The surface that this antibody Fv covered on its target, a cytochrome c domain-containing protein from Cyanophyceae, was made of a short loop, the helices on either side of it, and neighbouring helices including the C-terminal one.

Target sequence: MGAYLLSPADPYIKGVLSLSGDPMQGNAIFQMNCAGCHGFQAEGNVGPSLQGVSKRKSGYGLIHQVISGDTPPMPKFQPSEKEMADLLSYLETL

Starting antibody: VH: EVQLVESGAEVKKPGSSVKVSCKASGGTPNNYGLSWVRQAPGQGLEWMGRIVMVFDSTRYAQKFQGRVTITADESTSTAYMELSSLRSEDTAVYYCARRDKETIPGVFAYWGQGTTVTVSS VL: QSALTQPASVSGSLGQSVTISCTGTSSDVEYNLFVSWYQQHPGKAPNLMIYDTNRPSGVSNRFSGSKSGNTASLTISGLQAEDEADYYCSSRRGRTQTVFGGGTKLTVL

In silico complex, binder last:
């Protein structure tokens, strides 16, 4: 069973992309779950810099990257649809 | 309760710059994107760019990249849009617009009254 | 090239219904097509009428939104004289930009 690639029609993906995000909550989620590897300012550390990431990846691509676990050592992380929308709205400010 | 109030009308010469302000009150204006949208006479709405004040994060439409600068003063909850190298086709009404914290991305629940900028020689 | 296409004008008689269409490109629009609708009277700022298929508080239930594929529709039932205005659809291009349709002039006969 290879990794499941969520289609853009997946209800979770559609749900996330249809929700408003709060970028302050997204920053909080990022600090708790992502900053250890990517840096508190998303500048890169163990993991790569995420500056400008929303220009490089679609909303679908970002969601898939976060939830899939396809790029070790980055762990799987599947928050609620609202939490993912919050995270995306923060990533869009980078 | 949320209100957006823009600066007054401007008449400018070609080649100059204009800076329009948008003061936000009510809600949490600094956390959410505030956009600038213009409308030339008899024409449609055109998104120019947005700022998220708390992160000083801007995005610009490709058409305006290099000519528009959006800034903010968080202490007064005021955004500014500066458009340089003005031409006659920049004559338009310039609106600021903001989403509600509860609405979906790209939804402009609140609009300023509009600032008329006229570019003429 | 990913413009939102609206008819330039539509008309309807008092008391009837009209539907205004908004069609995006076929690239990835179906998954990113989240459409809002704005009403604009002459000399006034636009006013939000519909976001996706939801109606903001204070907007008459005569206004409804729907979508199918890459086309969104605004339906106005029970047409009244004050419904005569310009109507714009709007959507996001990716996650960072907003686009507007060209606008539709509604004439109430």

All structures and binding effects here were predicted by computation, not measured. Antibody residues are marked heavy or light and numbered sequentially along each chain; unmarked residues belong to the target.

At the start, heavy CDR-H3 lay along S18 to G21. In CDR-H2, heavy F55 nestled among P23, M24, N27, Y90 and T93, while light R95 in CDR-L3 formed a salt bridge with E92. Each candidate was built on the best design so far and compared with it.

For the variant with heavy R99P, T103L and I104P, the interface was predicted to bind better. In CDR-H3, heavy P99 gave up arginine's hydrogen bonds to S20 and G21, and heavy P104 touched S18 but no longer L19. However, heavy L103 added a backbone-to-backbone hydrogen bond with S20, and heavy N31 gained a bond to D22. The prolines may have stiffened the loop in a useful shape, though no substitution was tested alone. All three were carried forward.

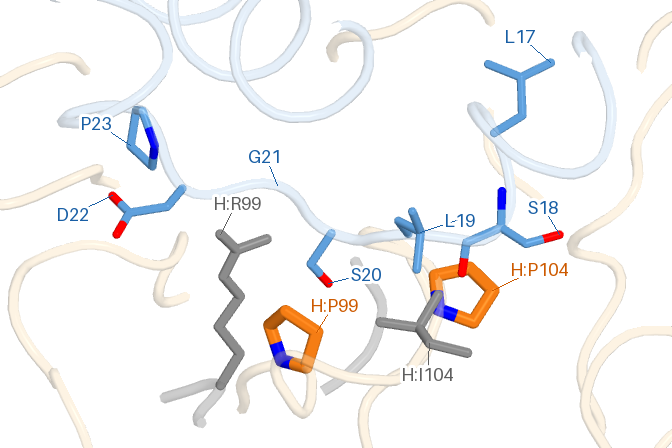
Heavy I104P and R99P beside target L17 to P23, with old side chains gray, new ones orange and target residues blue. The close-ups each come from a single predicted structure, whose polar contacts are dashed; the discussion ignores those that don't recur across predictions.

Once heavy S57T, heavy R59H and light F34M were introduced, the predicted interaction weakened greatly. Previously, heavy S57 and R59 had hydrogen-bonded to the backbones of T93 and E92, and light F34 in CDR-L1 had rested on L17 and S18. Histidine may have lacked arginine's reach, but the candidate could not be placed reliably, and it was dropped.

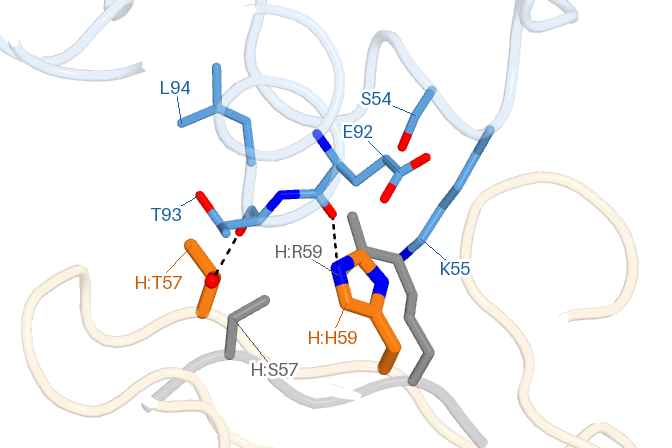
Heavy R59H and S57T near target S54, K55, E92 and T93.

When we introduced heavy V54F and L103Q, what we saw was much looser modelled binding. Heavy F54 touched M24 as valine had, while heavy Q103 retained a hydrogen bond to S20 but lost the backbone-to-backbone one. That loss or the added bulk beside M24 could have been responsible. Neither substitution was kept.

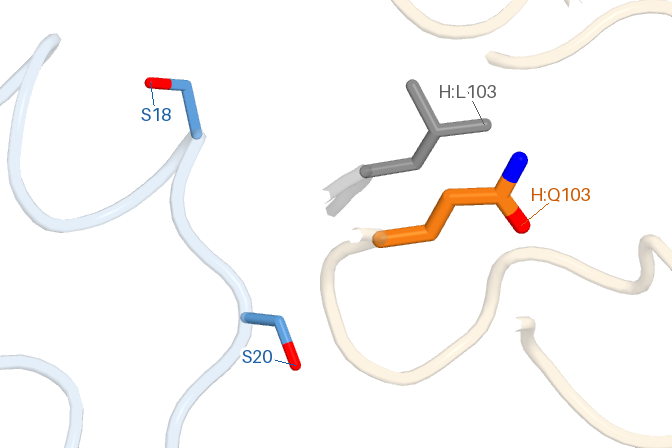
Heavy L103Q beside target S18 and S20.

Under heavy L103Y and light R95Q, predicted binding was essentially unaffected. Heavy Y103 preserved the bonds to S20, which came from its main chain. Light Q95 replaced the E92 salt bridge with hydrogen bonds to E92 and the G59 backbone, suggesting that a neutral polar group could compensate for the charge. The best design so far stayed unchanged.

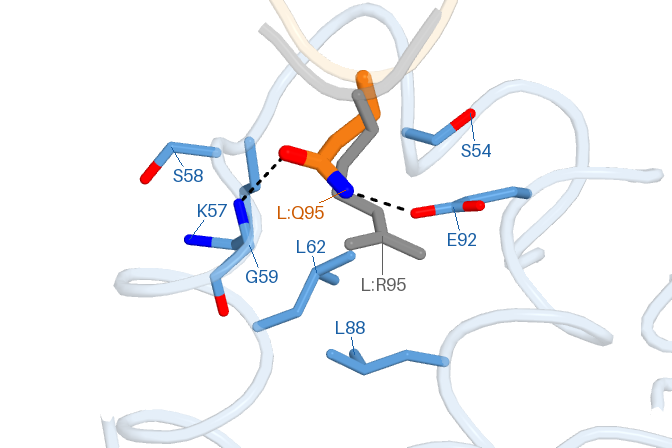
Light R95Q among target S54, S58, G59, L88 and E92.

The combination of heavy T28S, heavy P99R and light V29I was unfavorable for predicted binding. The restored heavy R99 regained its hydrogen bonds to S20 and G21, but heavy N31 lost its bond to D22 and heavy P105 slipped off S20. The other two positions made no lasting contact before or after. Bonds gained locally may thus have cost fit nearby, and the set was discarded.

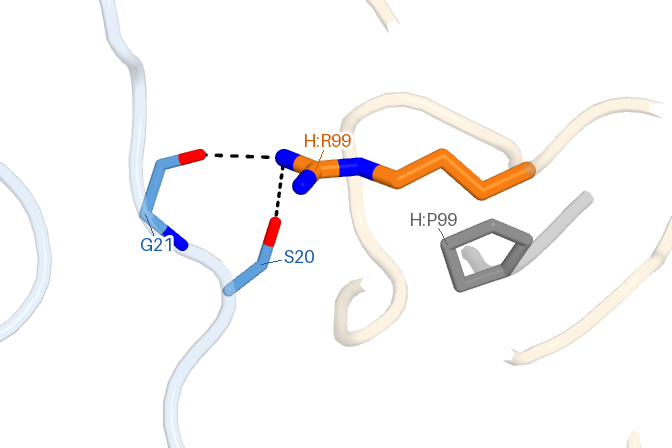
Heavy P99R beside target S20 and G21.

For the variant with heavy S57R and R59G, the interface was predicted to bind far worse. No trustworthy pose emerged, so the new contacts were unknown. Glycine removed the side chain that had reached K55 and the E92 backbone, and arginine may have been too large for serine's place against T93. Both were rejected.

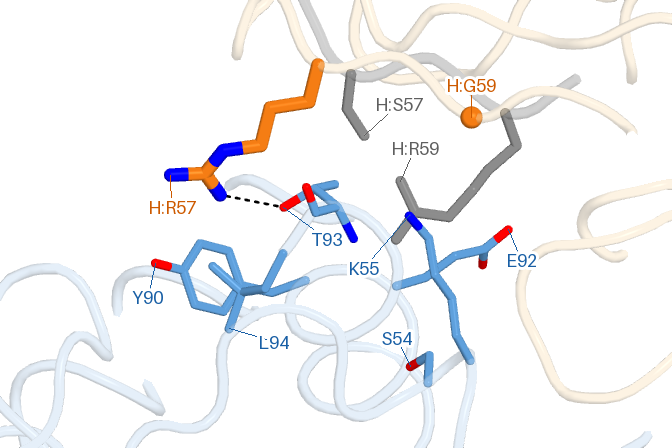
Heavy S57R and R59G near target K55, Y90, E92 and T93.

Once heavy V54Y and light L33I were introduced, the computed interaction weakened. Heavy Y54 still met M24, but its neighbour heavy F55 lost M24 and N27, as though displaced by the new ring. Light I33 also lacked leucine's contact with K14. Either loss could have mattered, and the pair was set aside.

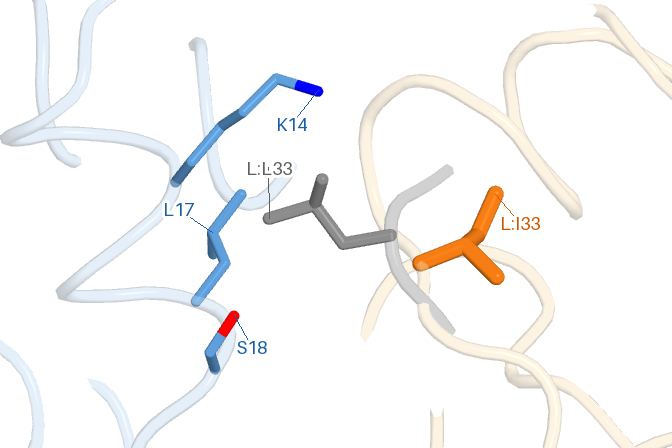
Light L33I near target K14, L17 and S18.

Introducing heavy Y32Q and P105V gave looser predicted binding. In CDR-H1, heavy Q32 exchanged packing against S20 for hydrogen bonds to S20 and G21. Heavy V105, however, left S20, heavy P104 left S18, and light F34 left L17 and S18. The new bonds apparently did not repay the lost packing, and neither change was retained.

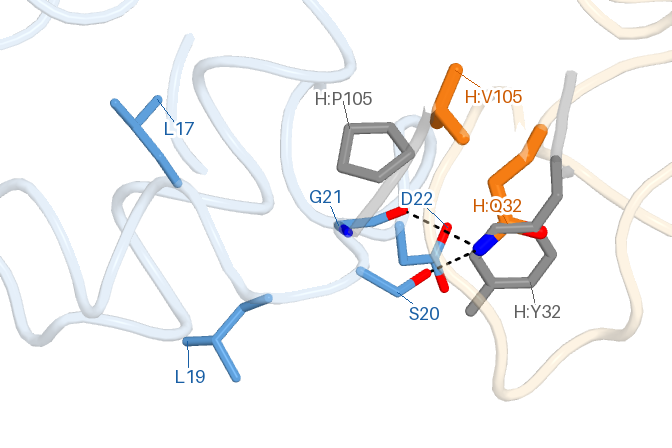
Heavy Y32Q and P105V around target L19, S20 and G21.

Under heavy K101R and light F34R, modelled binding was far worse. Heavy R101 only grazed S20, as lysine had. Light R34 merely brushed L17, where phenylalanine had covered L17 and S18, and the contacts of heavy N31 with D22 and light L33 with K14 disappeared. A charged group probably suited this patch less than a flat nonpolar ring. The pair was dropped.

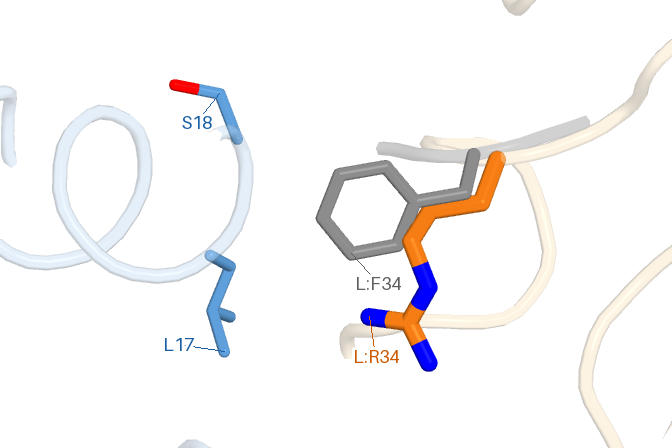
Light F34R beside target L17 and S18.

Heavy V52H with L103F was strongly unfavorable for predicted binding, and was not kept. Heavy V52 had sat against T93 and heavy L103 had bonded to S20, but the new pose was too uncertain to read. Since tyrosine had been tolerated at heavy position 103, suspicion fell more on the larger, more polar histidine.

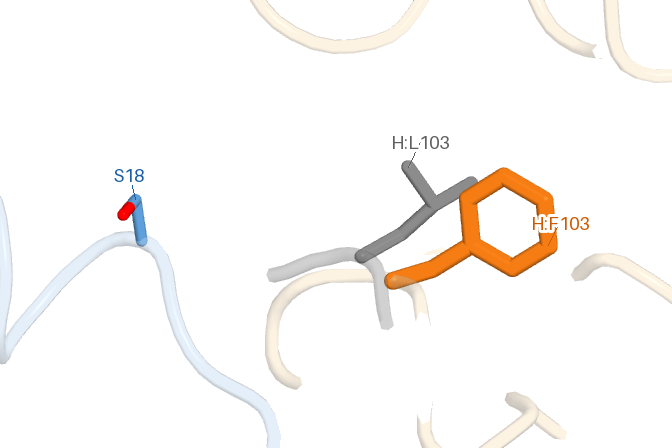
Heavy L103F beside target S18.

For the variant with heavy P105Y and light F34I, the interface was computed to bind worse. Heavy Y105 only skimmed S20 and light I34 only skimmed S18, where their predecessors had packed. Light R95 gained a bond to the L19 backbone, but heavy R50, heavy P104 and light L33 lost contacts with E92, S18 and K14, respectively. The original shapes seemed to fit better, and they stayed.

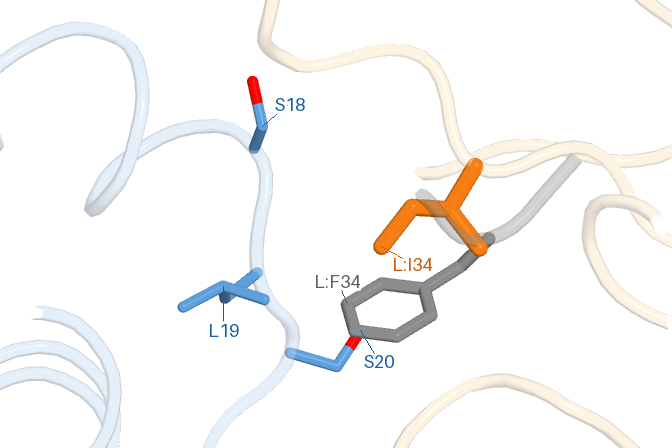
Light F34I near target S18, L19 and S20, with the old binder laid onto the new pose.

Once heavy Y32Q, P99H and P105Y were introduced, the predicted interaction weakened. Heavy Q32 bonded to the G21 backbone and light R92 to that of L17, but heavy H99 lost proline's faint touch on S20 and heavy Y105 hardly reached it. Packing around S20 again appeared more valuable than added hydrogen bonds. None of the three was adopted.

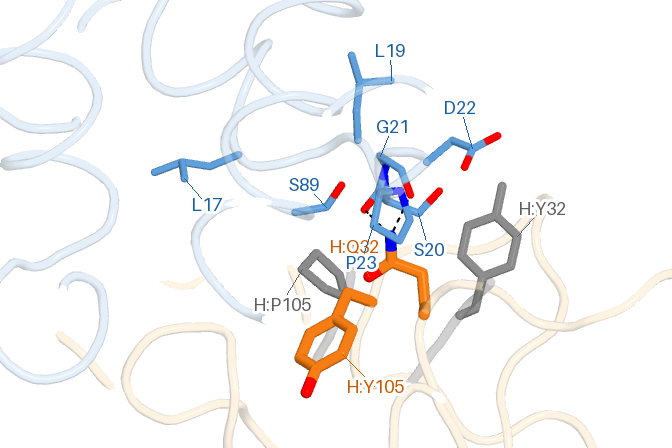
Heavy Y32Q and P105Y near target L17 and L19 to P23.

When we introduced heavy K101R and V107A, we saw tighter predicted binding. Heavy R101 brushed G21 as well as S20, while heavy position 107 had no stable contact as valine or alanine. These small differences did not explain the gain, although the result cast further suspicion on light F34R in the earlier pairing. Both substitutions were carried forward.

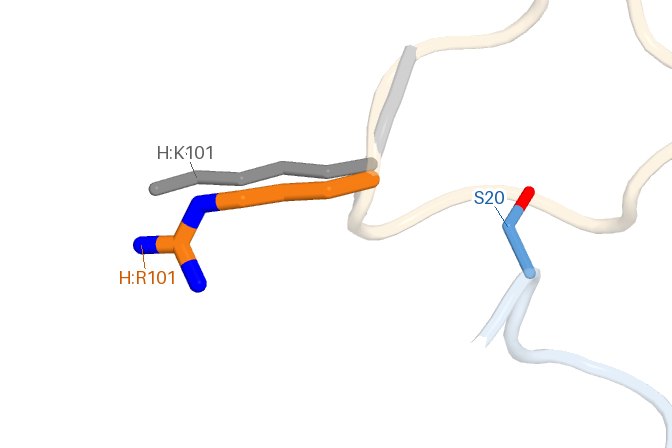
Heavy K101R beside target S20.

Under heavy T58A, light Y31F and light R93L, computed binding was about the same. None of these positions held a persistent contact before or after. Elsewhere, heavy P105 picked up L19 and light R95 let go of G59. The best design so far was retained.

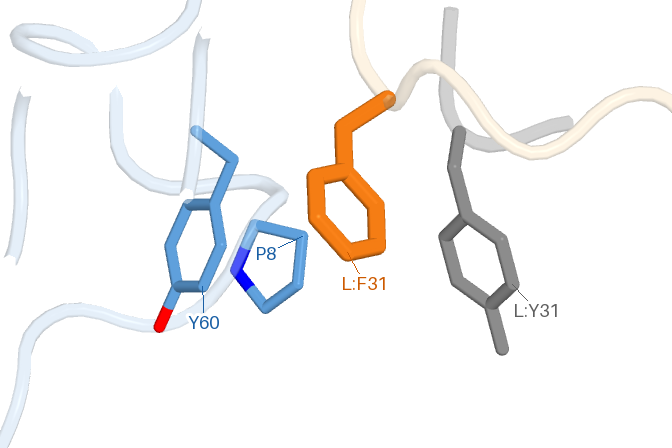
Light Y31F near target P8 and Y60.

Light R92Q with G94N was favorable for predicted binding. Neither CDR-L3 position engaged the target steadily in either form, yet nearby light R95 gained hydrogen bonds to the L17 and L19 backbones while leaving G59, and heavy Y32 settled against D22. The pair may have repositioned light R95 by reshaping its loop. Both were kept.

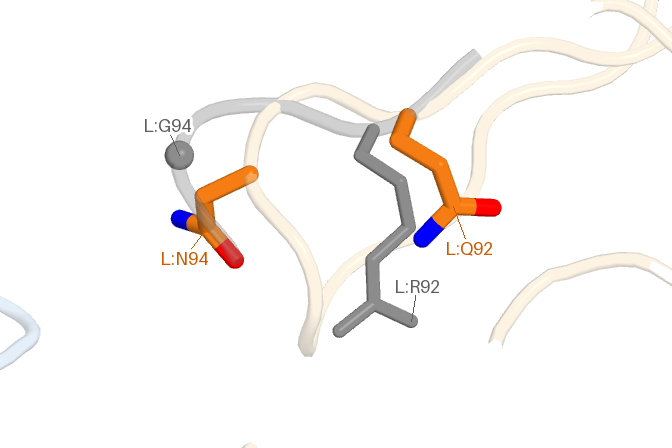
Light R92Q and G94N, with no target residue close enough to be drawn.

For the variant with heavy S57A and P99V, the interface was predicted to bind much as before. Heavy A57 still lay against T93 but lost serine's hydrogen bond, while heavy V99 met S20 more fully than proline had. The effects may have been small or may have cancelled, and neither substitution was taken up.

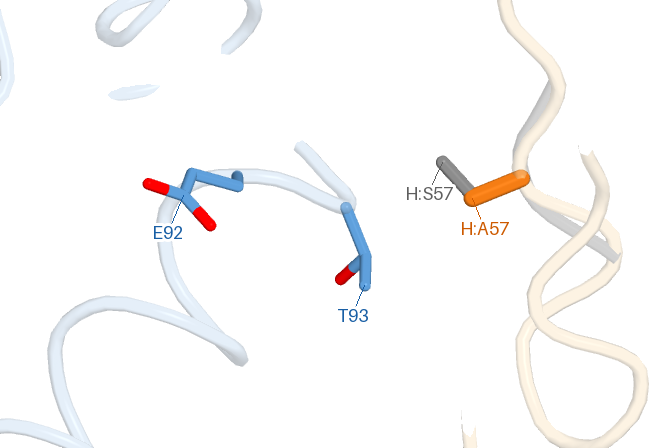
Heavy S57A beside target E92 and T93.

The best design overall carried heavy R99P, K101R, T103L, I104P and V107A with light R92Q and G94N. It was predicted to bind far better than the start, with moderate confidence in its interface. In this model heavy R101 also formed backbone bonds with S20 and G21 and a salt bridge with D86, none of which had appeared when it was introduced.

Final antibody: VH: EVQLVESGAEVKKPGSSVKVSCKASGGTPNNYGLSWVRQAPGQGLEWMGRIVMVFDSTRYAQKFQGRVTITADESTSTAYMELSSLRSEDTAVYYCARPDRELPPGAFAYWGQGTTVTVSS VL: QSALTQPASVSGSLGQSVTISCTGTSSDVEYNLFVSWYQQHPGKAPNLMIYDTNRPSGVSNRFSGSKSGNTASLTISGLQAEDEADYYCSSQRNRTQTVFGGGTKLTVL

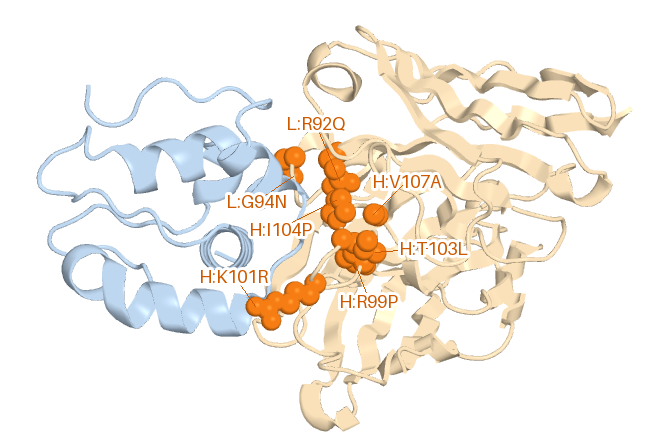
The whole final complex, with the target pale blue, the binder pale orange and side chains that differ from the start as orange spheres.

Taken together, the predictions favored a CDR-H3 that bonded to S20 and G21 through its backbone, with arginine at heavy 101 and prolines at heavy 104 and 105 against S18 and S20. Compact proline or valine suited heavy 99, and leucine or tyrosine suited heavy 103. In CDR-H2 they favored valines at heavy 52 and 54, the aromatic heavy F55, a small residue at heavy 57 against T93, and the long heavy R59 reaching E92. Nonpolar light L33 and F34 covered K14, L17 and S18, while light 95 called for a long hydrogen-bond donor facing E92.

Because substitutions came in groups, individual preferences remained inferences. With that caution, the predictions argued against rings at heavy 52 or 54, against replacing heavy R59, heavy P105 or light F34, and against adding hydrogen bonds at the expense of packing along L17 to S20.